Side-chain replacements in a minibinder against shikimate kinase

The target is shikimate kinase from Chloroflexota.

Target sequence: MPLRNLVITGFVGTGKTTVARILARRLGRPFLDFDEEIARRAGRSIPEIFDQDGEAAFRAMEAALCREWSTPRGWVLATGGGTCLHPANRAALAAGGHLFFLYADLNEVARRLADATDRPLLRLRPGETLLERLQALWNAREAAYRAIPHWVDTTGRSPEAVAEEILQRLHELERTDDDDPHRGPDPTL

Starting minibinder sequence: LSDDENEETTPTAEQFIKAAMAFLLFAKRNPSDDEKVRWFNEFMADENLKAEITFETVDAAVELAKKINPKLSESEIALYRKLIEAAAKANA

Modelled complex:
Amino acid sequence: MPLRNLVITGFVGTGKTTVARILARRLGRPFLDFDEEIARRAGRSIPEIFDQDGEAAFRAMEAALCREWSTPRGWVLATGGGTCLHPANRAALAAGGHLFFLYADLNEVARRLADATDRPLLRLRPGETLLERLQALWNAREAAYRAIPHWVDTTGRSPEAVAEEILQRLHELERTDDDDPHRGPDPTL
Amino acid sequence: LSDDENEETTPTAEQFIKAAMAFLLFAKRNPSDDEKVRWFNEFMADENLKAEITFETVDAAVELAKKINPKLSESEIALYRKLIEAAAKANA
Repeated sequence: MPLRNLVITGFVGTGKTTVARILARRLGRPFLDFDEEIARRAGRSIPEIFDQDGEAAFRAMEAALCREWSTPRGWVLATGGGTCLHPANRAALAAGGHLFFLYADLNEVARRLADATDRPLLRLRPGETLLERLQALWNAREAAYRAIPHWVDTTGRSPEAVAEEILQRLHELERTDDDDPHRGPDPTL
Repeated sequence: LSDDENEETTPTAEQFIKAAMAFLLFAKRNPSDDEKVRWFNEFMADENLKAEITFETVDAAVELAKKINPKLSESEIALYRKLIEAAAKANA
């Protein structure tokens, strides 16, 4: 029986990659970070892809990876914060695995990212604070994030504590995966 | 050349073609061209990425793809034509 993937997504600055690496090590499963893989295959950094080819090209690369990972392979996957906004990407990843969305209080996110000026979607307008930018980004995205079934609050928590919660919830989900929902009614009853 | 304020809200025809090229490069493991076309068009129909892309003709869009990558094979050109045709129908 193929083991489902564990997909860690989340808002910017929530420690997605760090938590996903801890989980992969604790589960003894292989690990992939989507942004790292895109940059590796493209031979360019994410900011360079945005600047040279545009956001749509970057999102198309993400979409192709979501299709590649739409089957159960027992990997731990970390995605960027925009990957699961798209219903087709979310559906593809959910077909192959279990999706967990990491979030945190936006003041804490702002403190974690105080000098992260290299992210295309966090570039500030004149007079705009990072917190205002993060709030606008969250407001634009929240409805799509709410379609992700498993939310994990990372506010004030270590990556190890977040990973432990996800492990416990994953074990419950994997027991449900083993409880075959395809046991149809016995027609001899 | 660096003024793209209006392009931030609507992808250009060139940006659309580059997105299709990026998708096909990354989707090499898919078993059929029809499945690639379907998946890309479902992705481009997503409201958050949906661009109001209008091509005057499919042939003009295919020629733009050839200009961007002059080394396309005939089978690759046929696949881009299918993608562009589906996108043009979705905008009609």

All structures and changes in binding described here are computed predictions, not laboratory measurements.

Step 1 makes the replacements F26→D/R29→K in the starting binder. F26, on helix 1, rests against the target's I38, R41, M61, A64 and L65, while the loop residue R29 only grazes target E68. The variant is expected to be a much weaker binder, and it cannot be placed reliably on the target. The likely cause is a short, charged aspartate facing a mostly hydrophobic patch, though the two replacements are not tested separately.

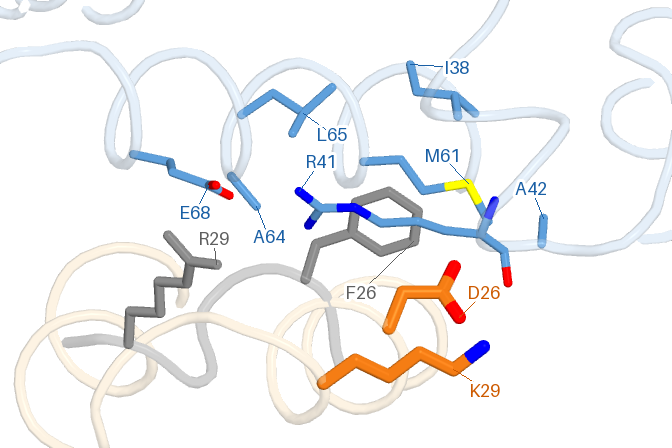
F26→D/R29→K laid onto the earlier pose near target I38, R41, M61 and E68, with old side chains gray, new ones orange and target residues blue. Throughout, dashed lines are the polar contacts of just the one model drawn; the discussion ignores those that don't recur across predictions.

Step 2 returns to the starting design for F26→E/W39→Q. Besides F26 on its patch, this involves W39 on binder helix 2, which lies against target R67. Predicted affinity is far lower, and no dependable complex emerges. Glutamate reaches farther than aspartate, but its charge is probably just as costly to bury. The glutamine's share is unknown.

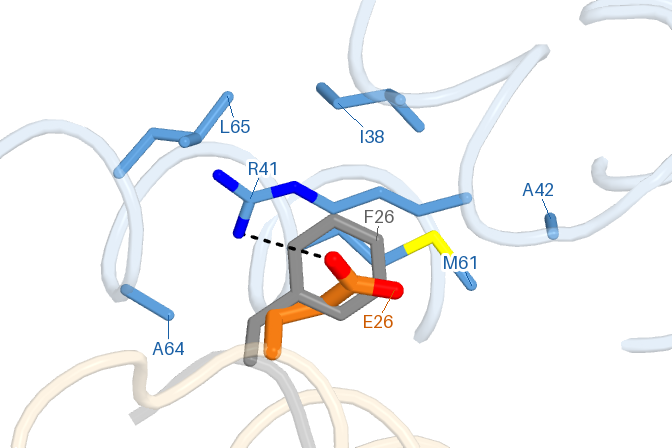
F26→E with target I38, R41, M61, A64 and L65.

Step 3 tries A22→M/F23→M on helix 1. Binder A22 sits against target A57 and M61, and binder F23 covers target A60, A63 and A64. The pair scores far below the starting design, leaving the binding mode uncertain. An alanine-rich surface lets helices approach closely, so methionine may be too long at position 22, or a poor substitute for the flat ring at 23.

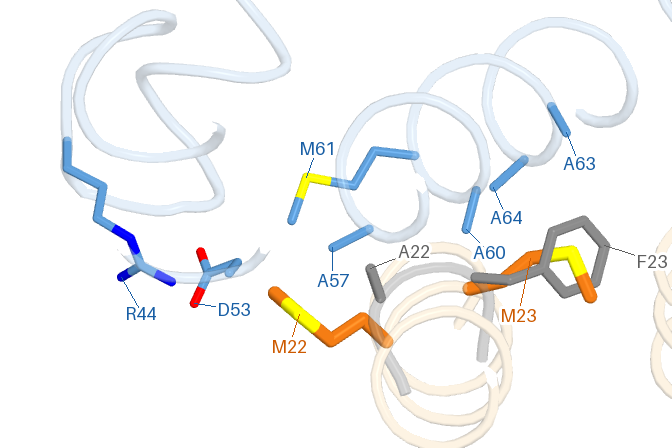
A22→M/F23→M with target A57, A60, M61, A63 and A64.

Step 4 is F26→I/W39→L, exchanging the aromatic rings that meet the target's M61 patch and R67 for aliphatic groups. This is expected to reduce affinity sharply, and the binder has no well-defined position. Keeping both residues hydrophobic is evidently not enough. Isoleucine branches next to the backbone and may fit the patch badly, but this pair does not isolate it.

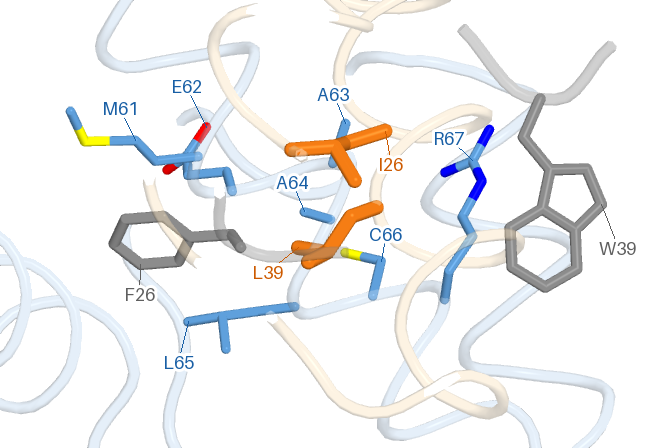
F26→I/W39→L laid onto the earlier pose, with target M61, A64, L65 and R67.

Step 5 introduces F23→Y/F26→R, changing the neighbouring rings that cover the target helix from A60 to L65. The variant ranks far lower than the starting design, with no trustworthy contacts to inspect. A hydroxyl and a charged guanidinium both need polar partners, which this largely nonpolar surface probably fails to supply.

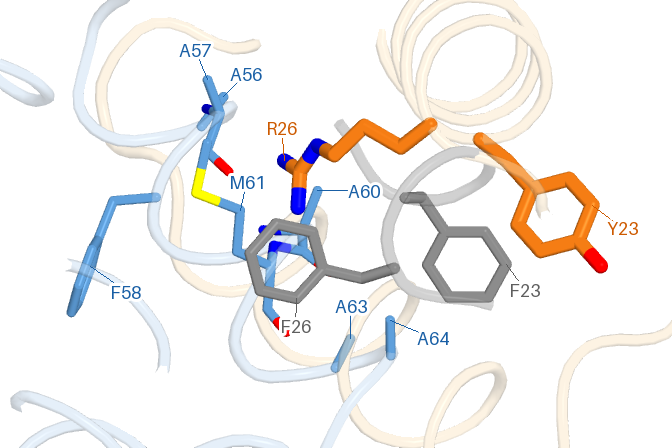
F23→Y/F26→R laid onto the earlier pose, with target A60, M61, A63 and A64.

Step 6 makes E5→P in the binder's N-terminal loop, where the glutamate has no lasting contact with the target. Predicted affinity is about the same. The proline just brushes target R125, apparently too lightly to matter, and the starting design remains the best design so far.

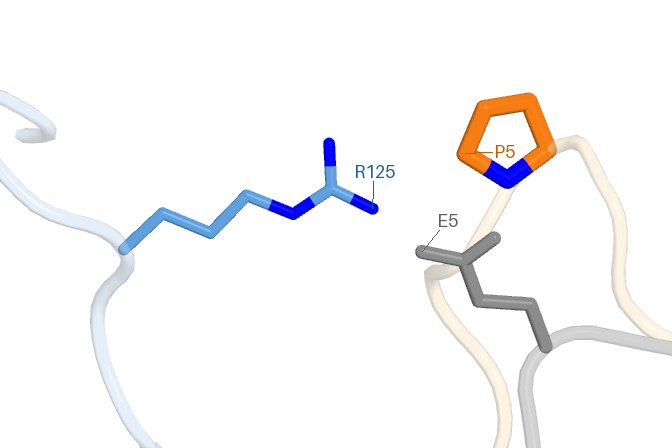
E5→P near target R125, with the old binder laid onto the new pose.

Step 7 tests F43→R on helix 2, where the ring lies across target R59, A60, A63 and H86. The result is expected to be a weaker binder, and its placement is unclear. The replacement probably gives up a snug nonpolar fit, and it may also bring positive charge too close to the target's arginines.

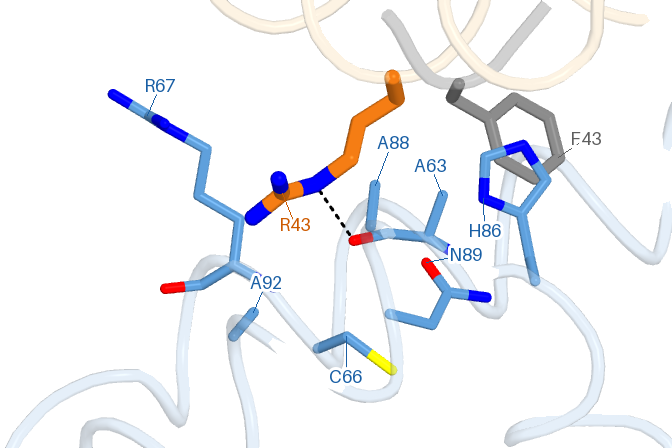
F43→R with target A63, R67, H86 and N89.

Step 8 combines K18→Y/L49→K. On binder helix 1, K18 forms a salt bridge with target D53 and a hydrogen bond to the backbone of target Q52. L49, on the binder's second strand, skims target A56 and H86. The variant scores far below the starting design and yields no reliable complex. Tyrosine cannot keep the salt bridge, a plausible cause, although the new lysine may also contribute.

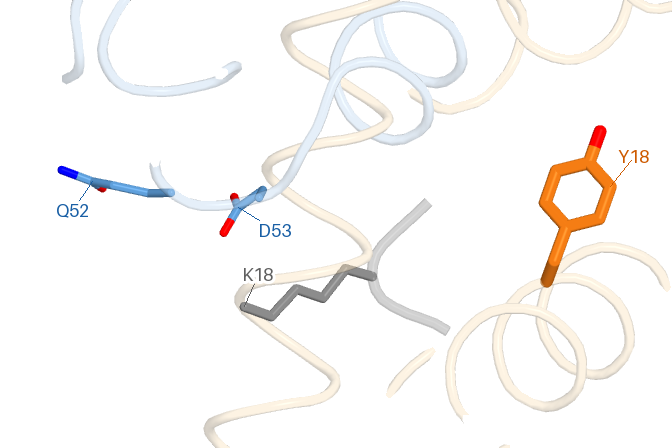
K18→Y laid onto the earlier pose, with target Q52 and D53.

Step 9 pairs E5→P/E47→H, in the N-terminal loop and helix 2. Neither glutamate touches the target consistently. Predicted affinity is much higher, and this becomes the best design so far. H47 settles against target R59 and H86, while P5 lightly meets target L85, H86 and A140. Elsewhere, binder L1 reaches target P120 and L121, and binder D3 forms a salt bridge with target R133. Since E5→P alone changed little, the histidine probably matters, perhaps by extending the contact surface of helix 2, but it may need the proline alongside it.

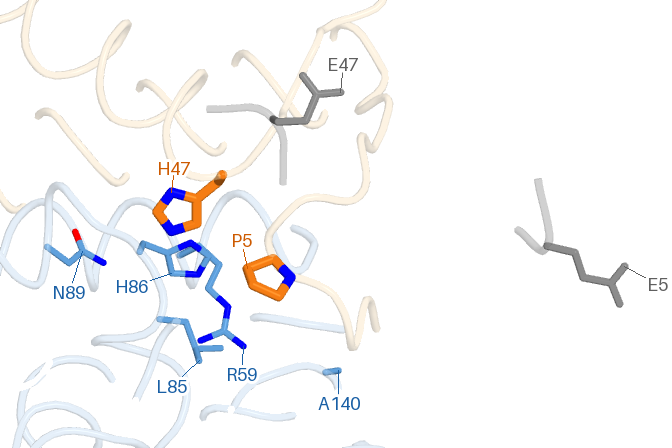
E5→P/E47→H with target R59, L85, H86 and A140, the old binder laid onto the new pose.

Step 10 applies F43→I/H47→R to this new design, in which F43 covers target R59, A60 and A63, and H47 adjoins target R59 and H86. The variant ranks lower and is set aside. I43 keeps only target A63. R47 forms a salt bridge with target E55 and a hydrogen bond with target H86, but sits near the target's positive R59. The binder shifts, and its D3 and E42 lose their salt bridges to target R133 and R67. The new polar bonds seem not to repay these losses.

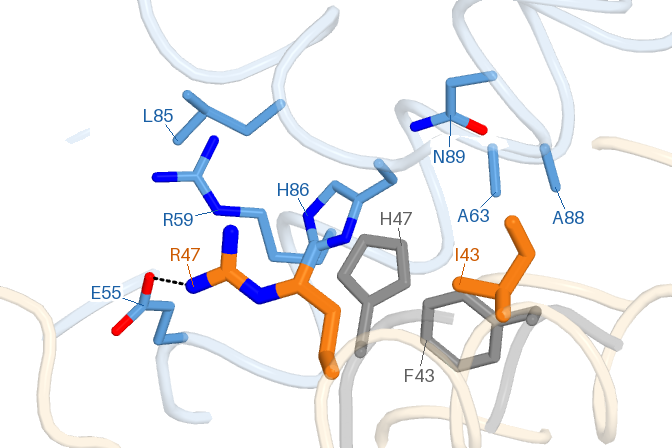
F43→I/H47→R with target E55, R59, A63 and H86.

Step 11 makes A27→V/W39→L. A27, in the loop after helix 1, has a glancing contact with target A64, and W39 leans on target R67. The pair is expected to enhance affinity greatly, and both replacements are carried forward. V27 still only grazes target A64, L39 meets the target's last residue, L189, and binder L1 leaves target P120 and L121. These contacts do not explain so large a gain, and neither replacement can be credited alone. Leucine's acceptance here does suggest that isoleucine was the trouble in step 4, although the background differs.

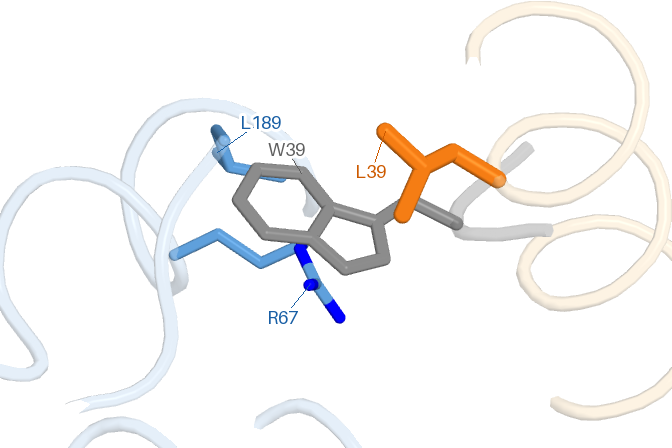
W39→L with target R67 and L189.

Step 12 tries A19→Y/H47→W. A19 on helix 1 touches target A56, and H47 lies against target R59 and H86. The variant scores far below the best design so far. Y19 still meets target A56, and W47 adds target A63 to the histidine's partners, but the binder moves and its D3 loses target R133 and L137. One or both larger rings probably push it out of register.

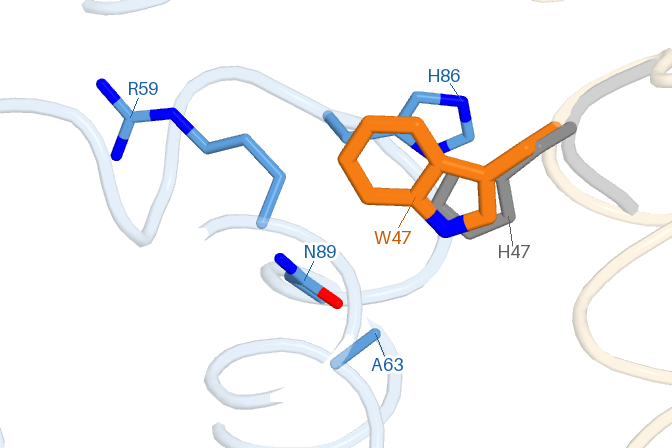
H47→W with target R59, A63 and H86, the old binder laid onto the new pose.

Step 13 is F43→W alone, at the ring covering target R59, A60 and A63. Predicted affinity is far lower, and the bound arrangement becomes uncertain. Tryptophan is still aromatic, so size or shape is the likely problem. Taken with the arginine and isoleucine variants, this suggests a space closely matched to phenylalanine.

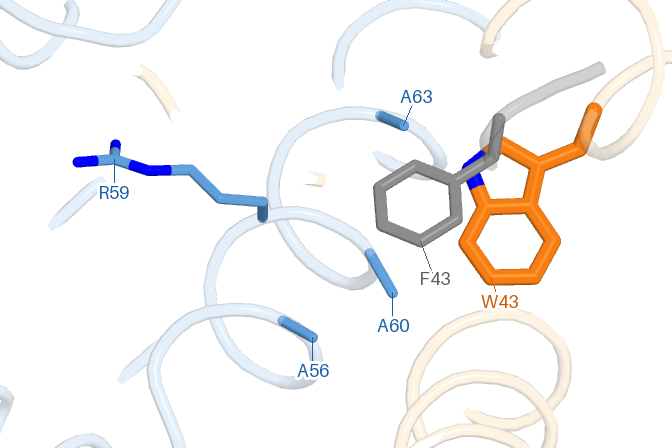
F43→W with target A56, R59, A60 and A63.

Step 14 tests F26→L. In the best design so far, this ring contacts target I38, R41 and M61. The variant ranks about level, so phenylalanine stays. Leucine lies against target R41, M61, A64 and L65, and its backbone hydrogen-bonds to that arginine. The patch therefore seems to need a suitably shaped hydrophobic group, which does not have to be aromatic.

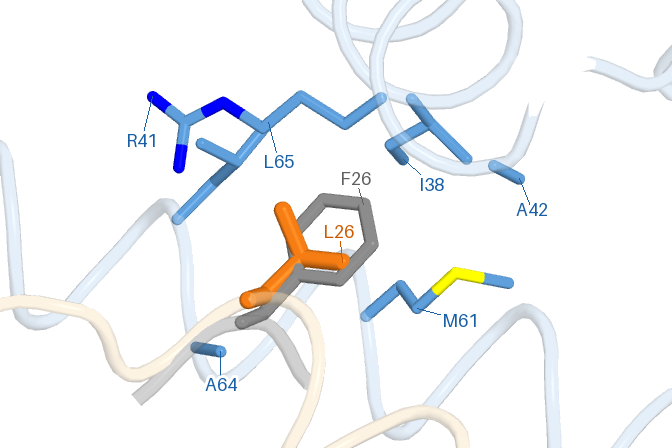
F26→L with target I38, R41, M61, A64 and L65.

Step 15 makes F26→W/V27→A, changing the ring on the same patch and restoring alanine beside target A64. This is expected to be a much weaker binder, and no clear docking is found. Tryptophan may overfill a site that takes phenylalanine or leucine, but removing the valine could also undo part of the gain from step 11.

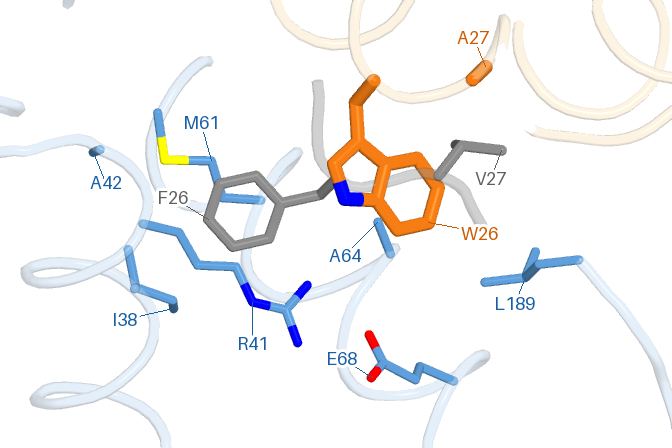
F26→W/V27→A laid onto the earlier pose, with target I38, R41, M61 and A64.

Step 16 introduces D4→E/K28→R, both in binder loops. D4 only skims target A140, while K28 rests on target E68, close to the target's like-charged R41. Predicted affinity is essentially unchanged, and neither replacement is kept. R28 forms a salt bridge with target E68, but E4 lies near the negative target E55, and the binder's L1 and D3 lose contacts. Gains and losses may simply cancel.

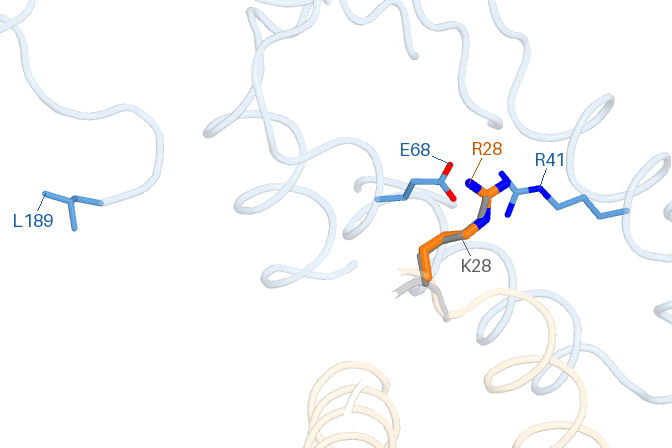
K28→R with target R41, E68 and L189.

Step 17 is D46→Q on helix 2. The aspartate nestles against target H86, P87 and A88 and hydrogen-bonds to the backbone of that alanine. The replacement is expected to reduce affinity. Glutamine touches only target A88, without the hydrogen bond, and the salt bridge from binder E42 to target R67 also goes. A short carboxylate probably suits the exposed backbone amides at the start of this target helix better than a longer, neutral side chain.

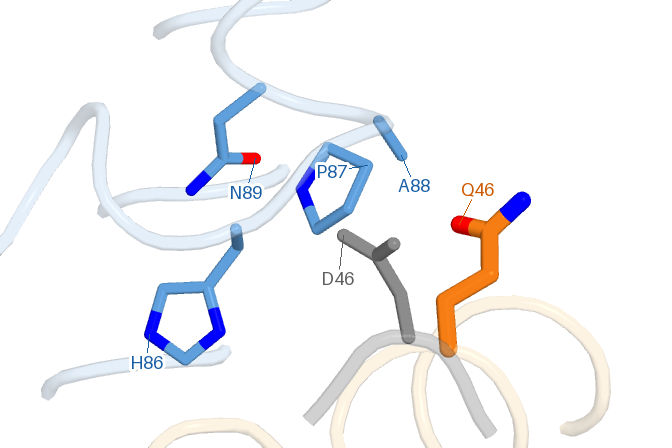
D46→Q with target H86, P87, A88 and N89.

Step 18 makes P11→I in the binder's first strand, where proline has no persistent contact with the target. The variant ranks higher than the best design so far and is kept. Isoleucine only brushes target A56, which hardly explains the gain. It generally suits strands better than proline does, so it may help by steadying the binder's own fold.

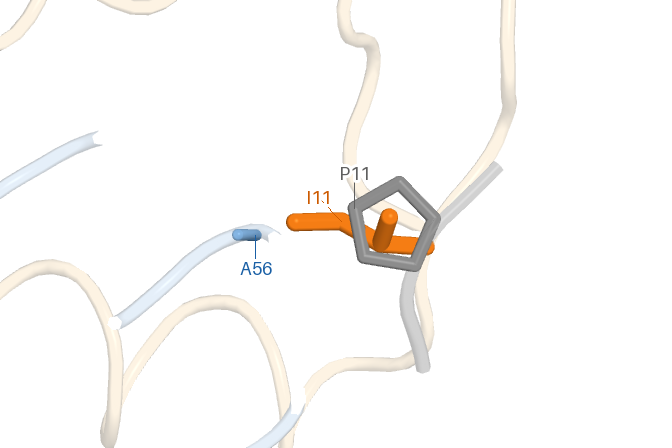
P11→I with target A56.

The best design overall is that of step 18, carrying E5→P/P11→I/A27→V/W39→L/E47→H. Its predicted affinity is far higher than that of the starting design, and its interface is modelled with confidence.

Final sequence: LSDDPNEETTITAEQFIKAAMAFLLFVKRNPSDDEKVRLFNEFMADHNLKAEITFETVDAAVELAKKINPKLSESEIALYRKLIEAAAKANA

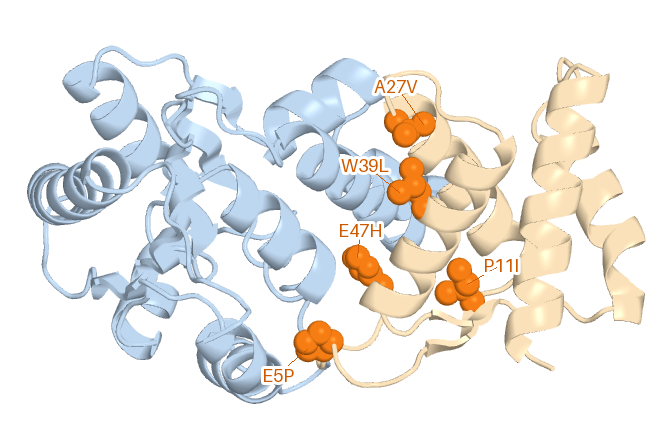
The whole final complex, with the target pale blue, the binder pale orange and side chains that differ from the start as orange spheres.

The predictions favor a binder that covers the target's alanine-rich helix, from A56 to L65, with closely fitted nonpolar side chains. On binder helix 1, that means small A19 and A22 beside F23, with phenylalanine or leucine at 26 for the patch around target M61. On helix 2, they favor phenylalanine at 43 and histidine at 47, the latter facing target R59 and H86. Polar contacts border this core: binder K18 at target Q52 and D53, binder D46 at the backbone of target A88, lysine or arginine at binder position 28 beside target E68, and binder D3 at target R133. The binder's V27 and L39 are favored as a pair, P5 in company with H47, and I11 on its own despite little direct contact.

The predictions disfavor charge at binder positions 26 and 43, tryptophan at 43 and glutamine at 46. Variants with isoleucine or tryptophan at 26, bulkier residues at 19, 22 or 47, or a replacement of K18 or F23 also rank lower, though that evidence, like the evidence on charge at 26, comes from paired replacements. Across the series, predicted affinity depends more on matching shape than on adding hydrophobic bulk.